A minibinder for a Tistrella helix-turn-helix protein

The starting design is a 77-residue minibinder that meets its target, a helix-turn-helix motif protein from Tistrella, mainly through loops and one helix. The structures and the effect of each change come from a computer's prediction of the interface, not from measurement.

Target: MEAAVTDTLYPYTECGLDNVYLANGYTLRETPYGETLAIHDIDRLHRAIGLALVRRPGGLSGAELRFLRVELGWSQEELARLLGRDKQTVGRWERGESNIDPLAERVLKLIFTEHAGAENTPRLTERLSAFAAETAGGGRMDVVMEERGGWQSRAA

Starting design: MLVEKIKKEDYDLYIFDVESEKGIVRIYVKIYKLRAPIIYREKDGKREFVENFPEKYKEKVLKNLEKVAKYIVERLR

Backbone model:
Amino acid sequence: MEAAVTDTLYPYTECGLDNVYLANGYTLRETPYGETLAIHDIDRLHRAIGLALVRRPGGLSGAELRFLRVELGWSQEELARLLGRDKQTVGRWERGESNIDPLAERVLKLIFTEHAGAENTPRLTERLSAFAAETAGGGRMDVVMEERGGWQSRAA
Amino acid sequence: MLVEKIKKEDYDLYIFDVESEKGIVRIYVKIYKLRAPIIYREKDGKREFVENFPEKYKEKVLKNLEKVAKYIVERLR
Repeated sequence: MEAAVTDTLYPYTECGLDNVYLANGYTLRETPYGETLAIHDIDRLHRAIGLALVRRPGGLSGAELRFLRVELGWSQEELARLLGRDKQTVGRWERGESNIDPLAERVLKLIFTEHAGAENTPRLTERLSAFAAETAGGGRMDVVMEERGGWQSRAA
Repeated sequence: MLVEKIKKEDYDLYIFDVESEKGIVRIYVKIYKLRAPIIYREKDGKREFVENFPEKYKEKVLKNLEKVAKYIVERLR
């Protein structure tokens, strides 16, 4: 009788989020400086994580907002300037000290989708409407990532 | 040897040139504020051999930056 094989999910807190898990595509290694995590194509993994976050129902947490901003290569000030806000406001959002402005969230989701090279949507208004519905309808959800000829997300 | 330190809002980047049998290997040590440290090299414009150290080891990595870079090169050959 073959024993049941259960995927072991690695809690990928190394990316700065507490709701992302890796099903595979990593290797744990002991070193003189601690246990390390080796990841195949980490840049593609982080891009895929970001896409999963912007596409899932529900709004972004502050940590998820920070994740997306850092992946875009922007400082808090640069993001704030784009949004017509100050740096301190973005900081408060990221630390969870105030609610993220829903319009700012939608704009960031659109920007990240374009940055990551996701499949095109024909019109901006259709994408904004879709993001608005998704943001209003959900809470935070876990993200499970799988590497199978490339990184992709799957349902938790 | 440390070549450069670049300070950014979300991380500091330390760049080392390390001697090996096959020549000089450039190692990048990225120390994030709110993520685990990442260590990598570049090959043909792409990041290669990435090691993530859990947060609890960040201080140890920071105190041993050059040694960590040398260890990584030794592992890469």

The binder's Glu9 and Asp10 form salt bridges with target Arg69. Its Arg35 pairs with target Glu71 and hydrogen bonds to the backbone of target Cys15 and Phe67. Its loop around Asn52 runs along target Thr36 and Leu37, while its helix lies against target Tyr33.

All changes are in the binder. Each variant is made from, and compared with, the template: the best design so far, initially the starting one.

1. What does Ala36Val/Pro54Leu/Lys60Ile do? Predicted affinity decreases sharply, and no reliable complex emerges. Ala36 sits against target Glu14 with a backbone hydrogen bond, where branched valine may not fit. Lys60 also has a hydrogen bond to lose, to the backbone of target Pro32, so the cause is uncertain.

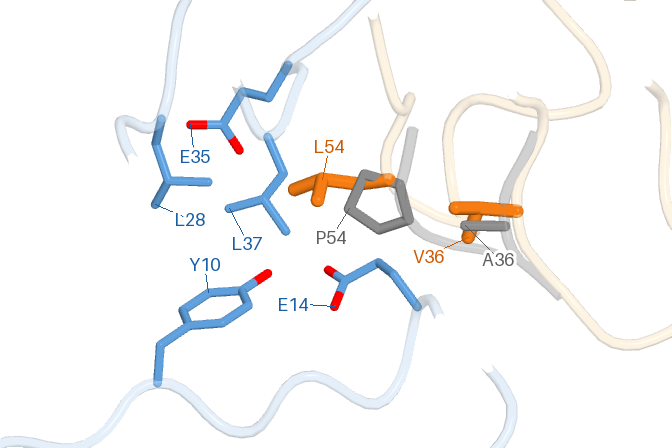
Pro54Leu and Ala36Val near target Glu14, Glu35 and Leu37, with old side chains gray, new ones orange and target residues blue. These views use one predicted model apiece and draw its polar contacts as dashes; only those that persist from model to model count as bonds in the text.

2. How does Arg35Leu/Lys60Tyr fare? It is predicted to destabilize the complex severely, leaving the binder's placement uncertain. Leucine is greasy and uncharged, so it can supply neither Arg35's salt bridge to target Glu71 nor its side-chain hydrogen bonds. Replacing Lys60 may add to the loss.

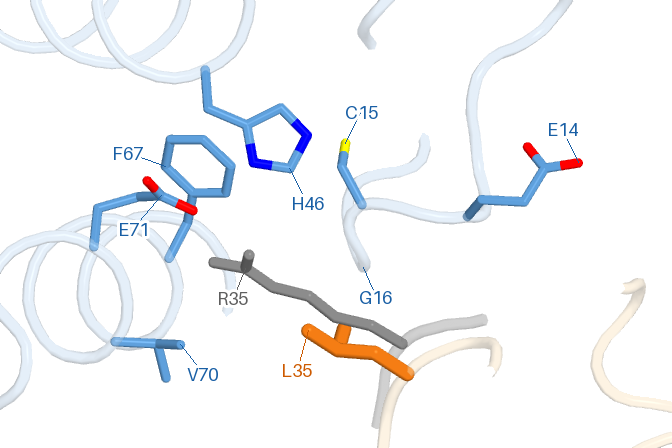
Arg35Leu among target Cys15, Phe67, Val70 and Glu71.

3. What about Arg35Phe/Lys60Pro? This pair is predicted to diminish binding greatly, again without a dependable structure. Phenylalanine offers bulk but none of arginine's polar bonding, and proline at position 60 could disturb the binder's helix.

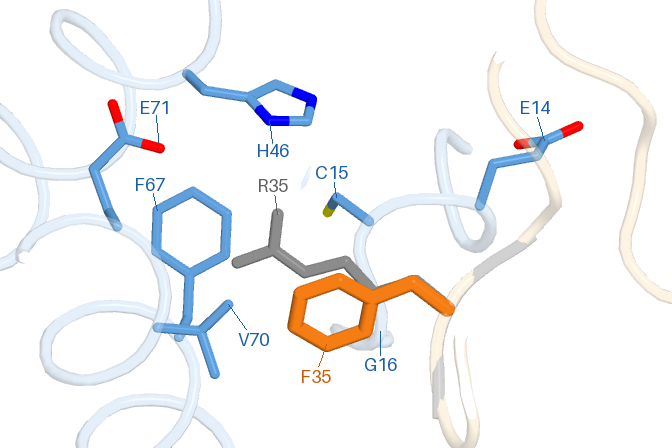
Arg35Phe beside target Cys15, Phe67 and Glu71.

4. What follows from Arg35Gln/Glu51Leu? Predicted affinity decreases steeply, and the binder finds no convincing position. Glutamine can donate hydrogen bonds but is shorter than arginine and neutral. Leucine cannot make Glu51's salt bridge to target Arg29 or its hydrogen bond to target Thr36, so two charged attachments go at once.

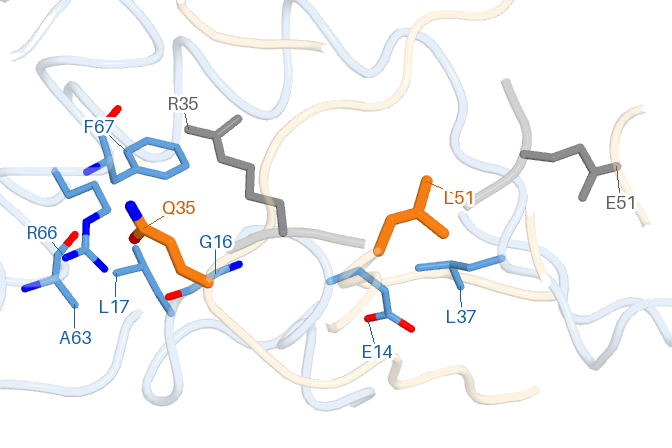
Arg35Gln/Glu51Leu laid onto the template's pose, with target Glu14, Leu37, Arg66 and Phe67.

5. How does Leu34Asn/Val68Ile compare? It is predicted to boost binding and becomes the template. Both positions keep their partners, 34 against target Arg66 and 68 against target Tyr33. Polar asparagine may suit a charged neighbor better, and the larger isoleucine may cover the tyrosine ring more fully. Elsewhere, the binder's Asn52 gains a hydrogen bond to target Leu37, while Lys60 loses its own to target Pro32.

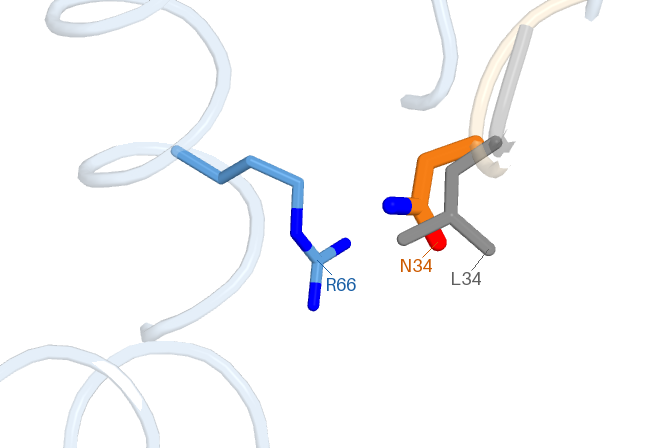
Leu34Asn next to target Arg66.

6. What happens with Asp10Tyr/Asn34Ser/Arg75Lys? The complex is predicted to be strongly destabilized. The new tyrosine reaches target Gly73, Trp74 and Ser75, but both the binder's Asp10 and Glu9 salt bridges to target Arg69 disappear, which may outweigh the added packing. Ser34 still touches target Arg66, whereas Lys75 lets go of target Arg29.

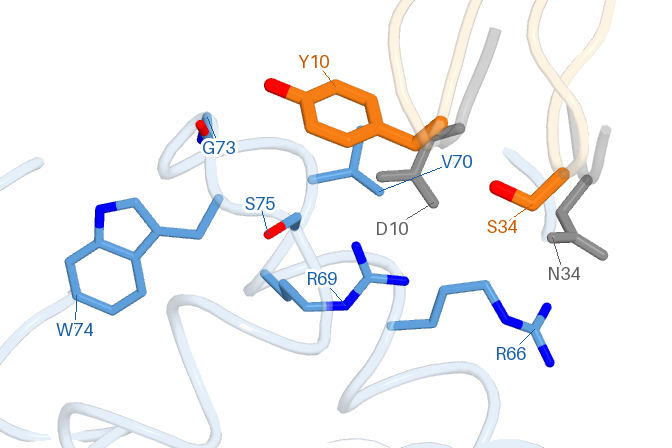
Asp10Tyr and Asn34Ser with target Arg66, Arg69, Gly73 and Trp74.

7. Where does Pro54Asn/Asn64Phe/Arg75Ala lead? Predicted affinity decreases. Asn54 adds a backbone hydrogen bond to target Glu35, and Phe64 stays against target Tyr33. However, Ala75 no longer reaches target Arg29, and the binder's Asn52 loses a hydrogen bond to target Leu37. Removing proline may also loosen the loop.

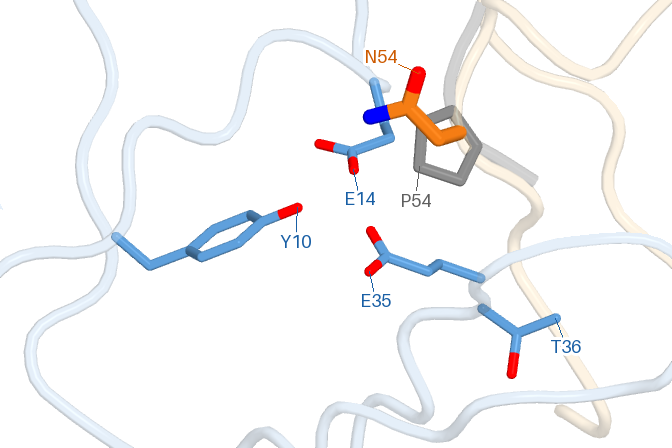
Pro54Asn near target Glu14, Glu35 and Thr36.

8. What is the effect of Asn52Gln/Phe53Tyr/Tyr57Arg? Predicted affinity is essentially unchanged, and the template stays. Gln52 hydrogen bonds to target Tyr12 and reaches target Ile42, while Tyr53 packs as phenylalanine did. Arg57 only grazes the target, and the binder's Arg47 loses its salt bridge to target Asp43. Gains and losses seem to cancel.

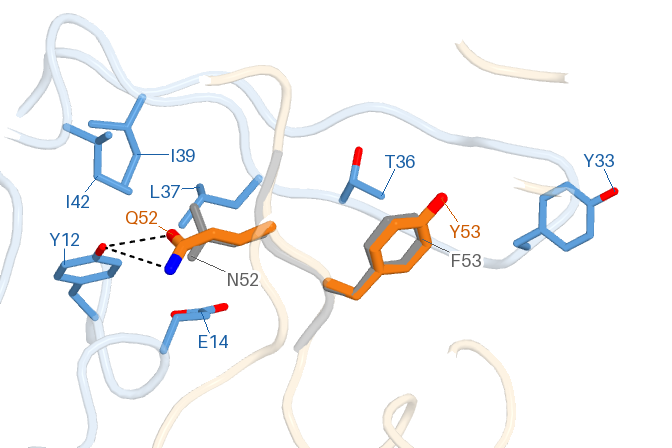
Asn52Gln and Phe53Tyr with target Tyr12, Tyr33, Thr36 and Ile42.

9. What does Glu9Gln/Phe49Glu/Asn52Met bring? It is predicted to stabilize the complex and is carried forward. Met52 keeps the backbone pairing with target Leu37 and extends to target Tyr12 and Ile42, a largely nonpolar patch that plausibly suits its flexible, greasy side chain. Gln9 trades salt bridges with target Arg69 and Lys87 for a hydrogen bond to target Gln76. Position 49 makes no lasting contact either way, and the binder's Arg47 engages target Ile42 and Asp43 more extensively. No one change can claim the gain.

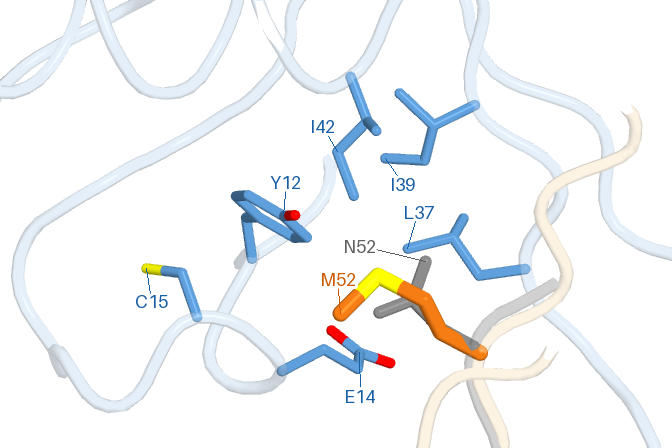
Asn52Met among target Tyr12, Leu37, Ile39 and Ile42.

10. How does Asp10Tyr/Tyr57Arg/Arg75Tyr turn out? A large decrease in affinity is predicted. The tyrosine at position 10 again gives up the salt bridge with target Arg69 to lie by target Gly73 and Trp74, and neighboring Gln9 loses its hold on target Gln76. Neither Arg57 nor Tyr75 keeps a steady contact.

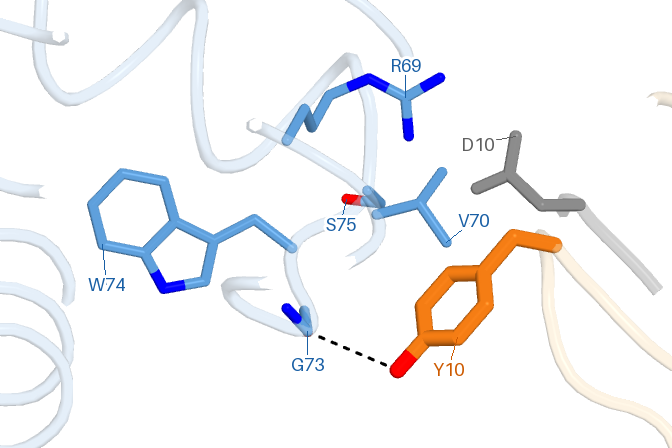
Asp10Tyr near target Arg69, Gly73 and Trp74.

11. What comes of Ala36Gln/Ile68Leu/Arg75Leu? It is predicted to diminish binding drastically, with no trustworthy arrangement of the two chains. As in variant 1, a larger residue replaces Ala36, hinting at little room beside target Glu14. The leucines could also upset the helix's fit against target Tyr33 and Arg29.

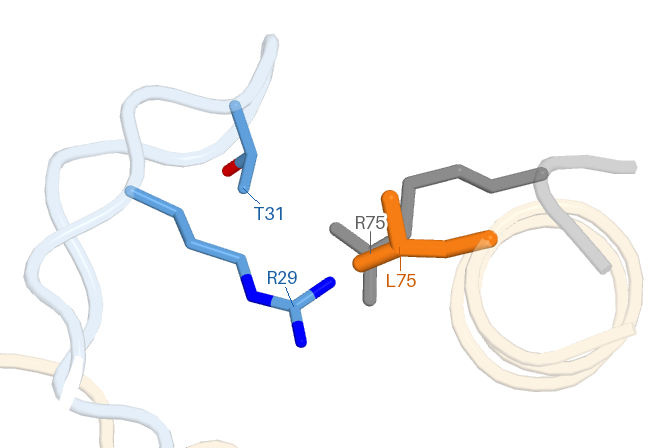
Arg75Leu beside target Arg29 and Thr31.

12. And Arg35Val/Glu51Lys/Arg75Ser? Predicted affinity decreases greatly. Short Val35 touches only target Cys15 and Gly16, abandoning arginine's hydrogen bonds and salt bridge. Lys51 reverses the charge that paired with target Arg29 and rests on target Ala38 instead. Ser75 also loses target Arg29, leaving it without either of these partners.

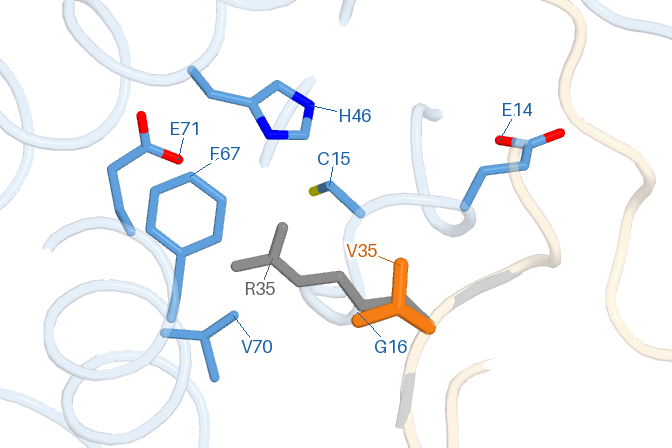
Arg35Val with target Cys15, Gly16, Phe67 and Glu71.

13. What does Arg47Lys/Met52Pro/Tyr57Asp do? It is predicted to destabilize the complex substantially. Lys47 keeps the salt bridge to target Asp43 but loses the backbone hydrogen bond and the packing on target Ile42. Pro52 still pairs with target Leu37, yet no longer reaches target Tyr12 or Ile42. Asp57 only brushes the surface. The poorer coverage of that nonpolar patch is a plausible cause.

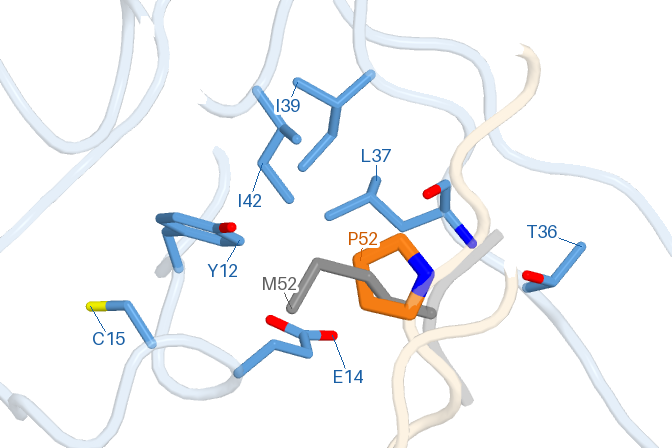
Met52Pro among target Tyr12, Leu37, Ile39 and Ile42.

14. How does Glu55Arg/Tyr57Asp/Ala69Val fare? Predicted affinity increases, making this the new template. The contacts do little to explain why: Arg55 only skims target Thr13 and Gly16, Asp57 gives up tyrosine's packing on target Gly34 and Glu35, and Val69 has no steady partner. The binder's Lys60 switches from packing on target Tyr33 to hydrogen bonding with its backbone. Since Tyr57Asp appears here too, it is unlikely to explain variant 13 alone.

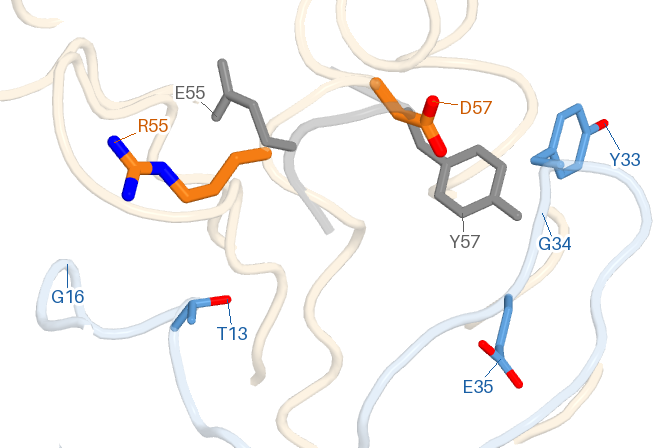
Tyr57Asp and Glu55Arg near target Thr13, Gly16, Gly34 and Glu35.

15. What about Arg35Asn/Arg55Tyr/Lys60Glu? This combination is predicted to diminish binding. Asn35 retains the hydrogen bond to target Cys15 but falls short of target Phe67, Val70 and Glu71. Glu60 cannot donate lysine's hydrogen bond to the backbone of target Tyr33, and Tyr55 makes no stable contact.

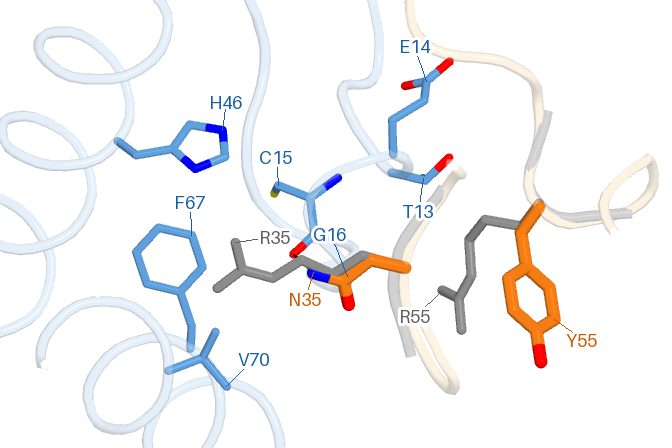
Arg35Asn and Arg55Tyr with target Thr13, Cys15, Phe67 and Val70.

16. What results from Asn34Gln/Lys46Arg/Phe53Lys? The complex is predicted to be heavily destabilized. Lys53 finds a salt bridge with target Glu14 and hydrogen bonds to target Tyr10 and Glu35, but forfeits phenylalanine's packing on target Tyr33 and Thr36. Nearby, the binder's Glu51 loses its salt bridge to target Arg29. Gln34 remains on target Arg66, and Arg46 has no steady partner. The new polar bonds apparently cannot make up for the lost contacts.

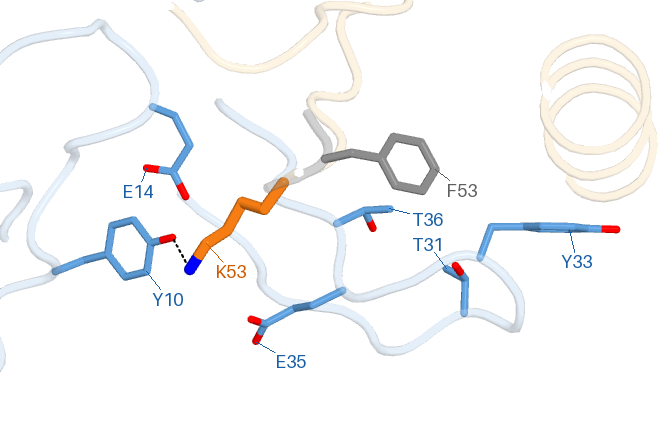
Phe53Lys with target Tyr10, Glu14, Tyr33 and Thr36.

17. How does Phe53Tyr/Ile68Val compare? Predicted affinity decreases. Both residues keep their partners, though the binder's Lys60 reverts from hydrogen bonding to packing on target Tyr33. Tyr53 was part of the neutral variant 8 and Ile68 arrived in variant 5, so the smaller valine is the likelier cause, although neither change is tested alone.

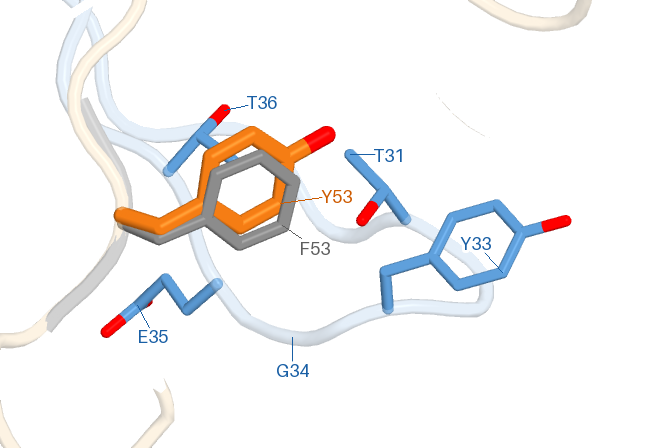
Phe53Tyr beside target Tyr33 and Thr36.

The best design overall is variant 14, which carries Glu9Gln/Leu34Asn/Phe49Glu/Asn52Met/Glu55Arg/Tyr57Asp/Val68Ile/Ala69Val. Its interface is modelled with confidence, and its predicted affinity is far above that of the starting design.

Final design: MLVEKIKKQDYDLYIFDVESEKGIVRIYVKIYKNRAPIIYREKDGKREEVEMFPRKDKEKVLKNLEKIVKYIVERLR

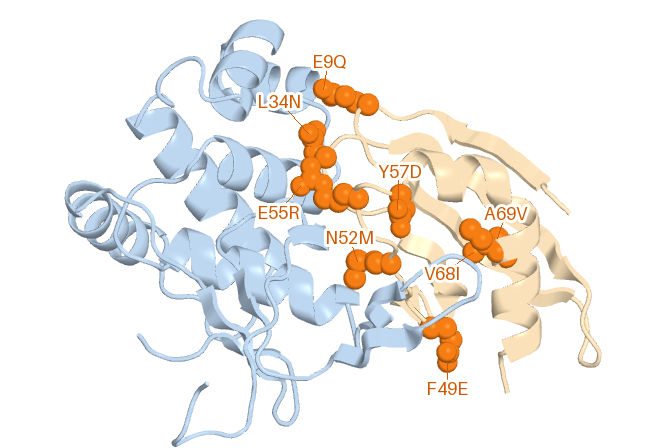
The final complex, with the target pale blue, the binder pale orange and side chains that differ from the start as orange spheres.

What does this target want from a binder? Every variant combines changes, so the lessons are inferences. The predictions favor arginine at binder position 35, long enough to reach target Glu71 while bonding to the nearby backbone, and a small residue at 36. They favor acids at 10 and 51, facing target Arg69 and Arg29, and arginine at 47 against target Asp43. A flexible nonpolar side chain at 52 suits the patch around target Tyr12 and Ile42. Target Tyr33 is best surrounded by an aromatic ring at 53, isoleucine at 68 and the rest of the helix face, with Lys60 bonding to its backbone.

The predictions argue against trading the salt bridge at 10 for aromatic bulk, enlarging Ala36, or putting a charge at 53. They also favor keeping Arg75: despite its like charge beside target Arg29, every variant that replaces it is predicted to bind more weakly.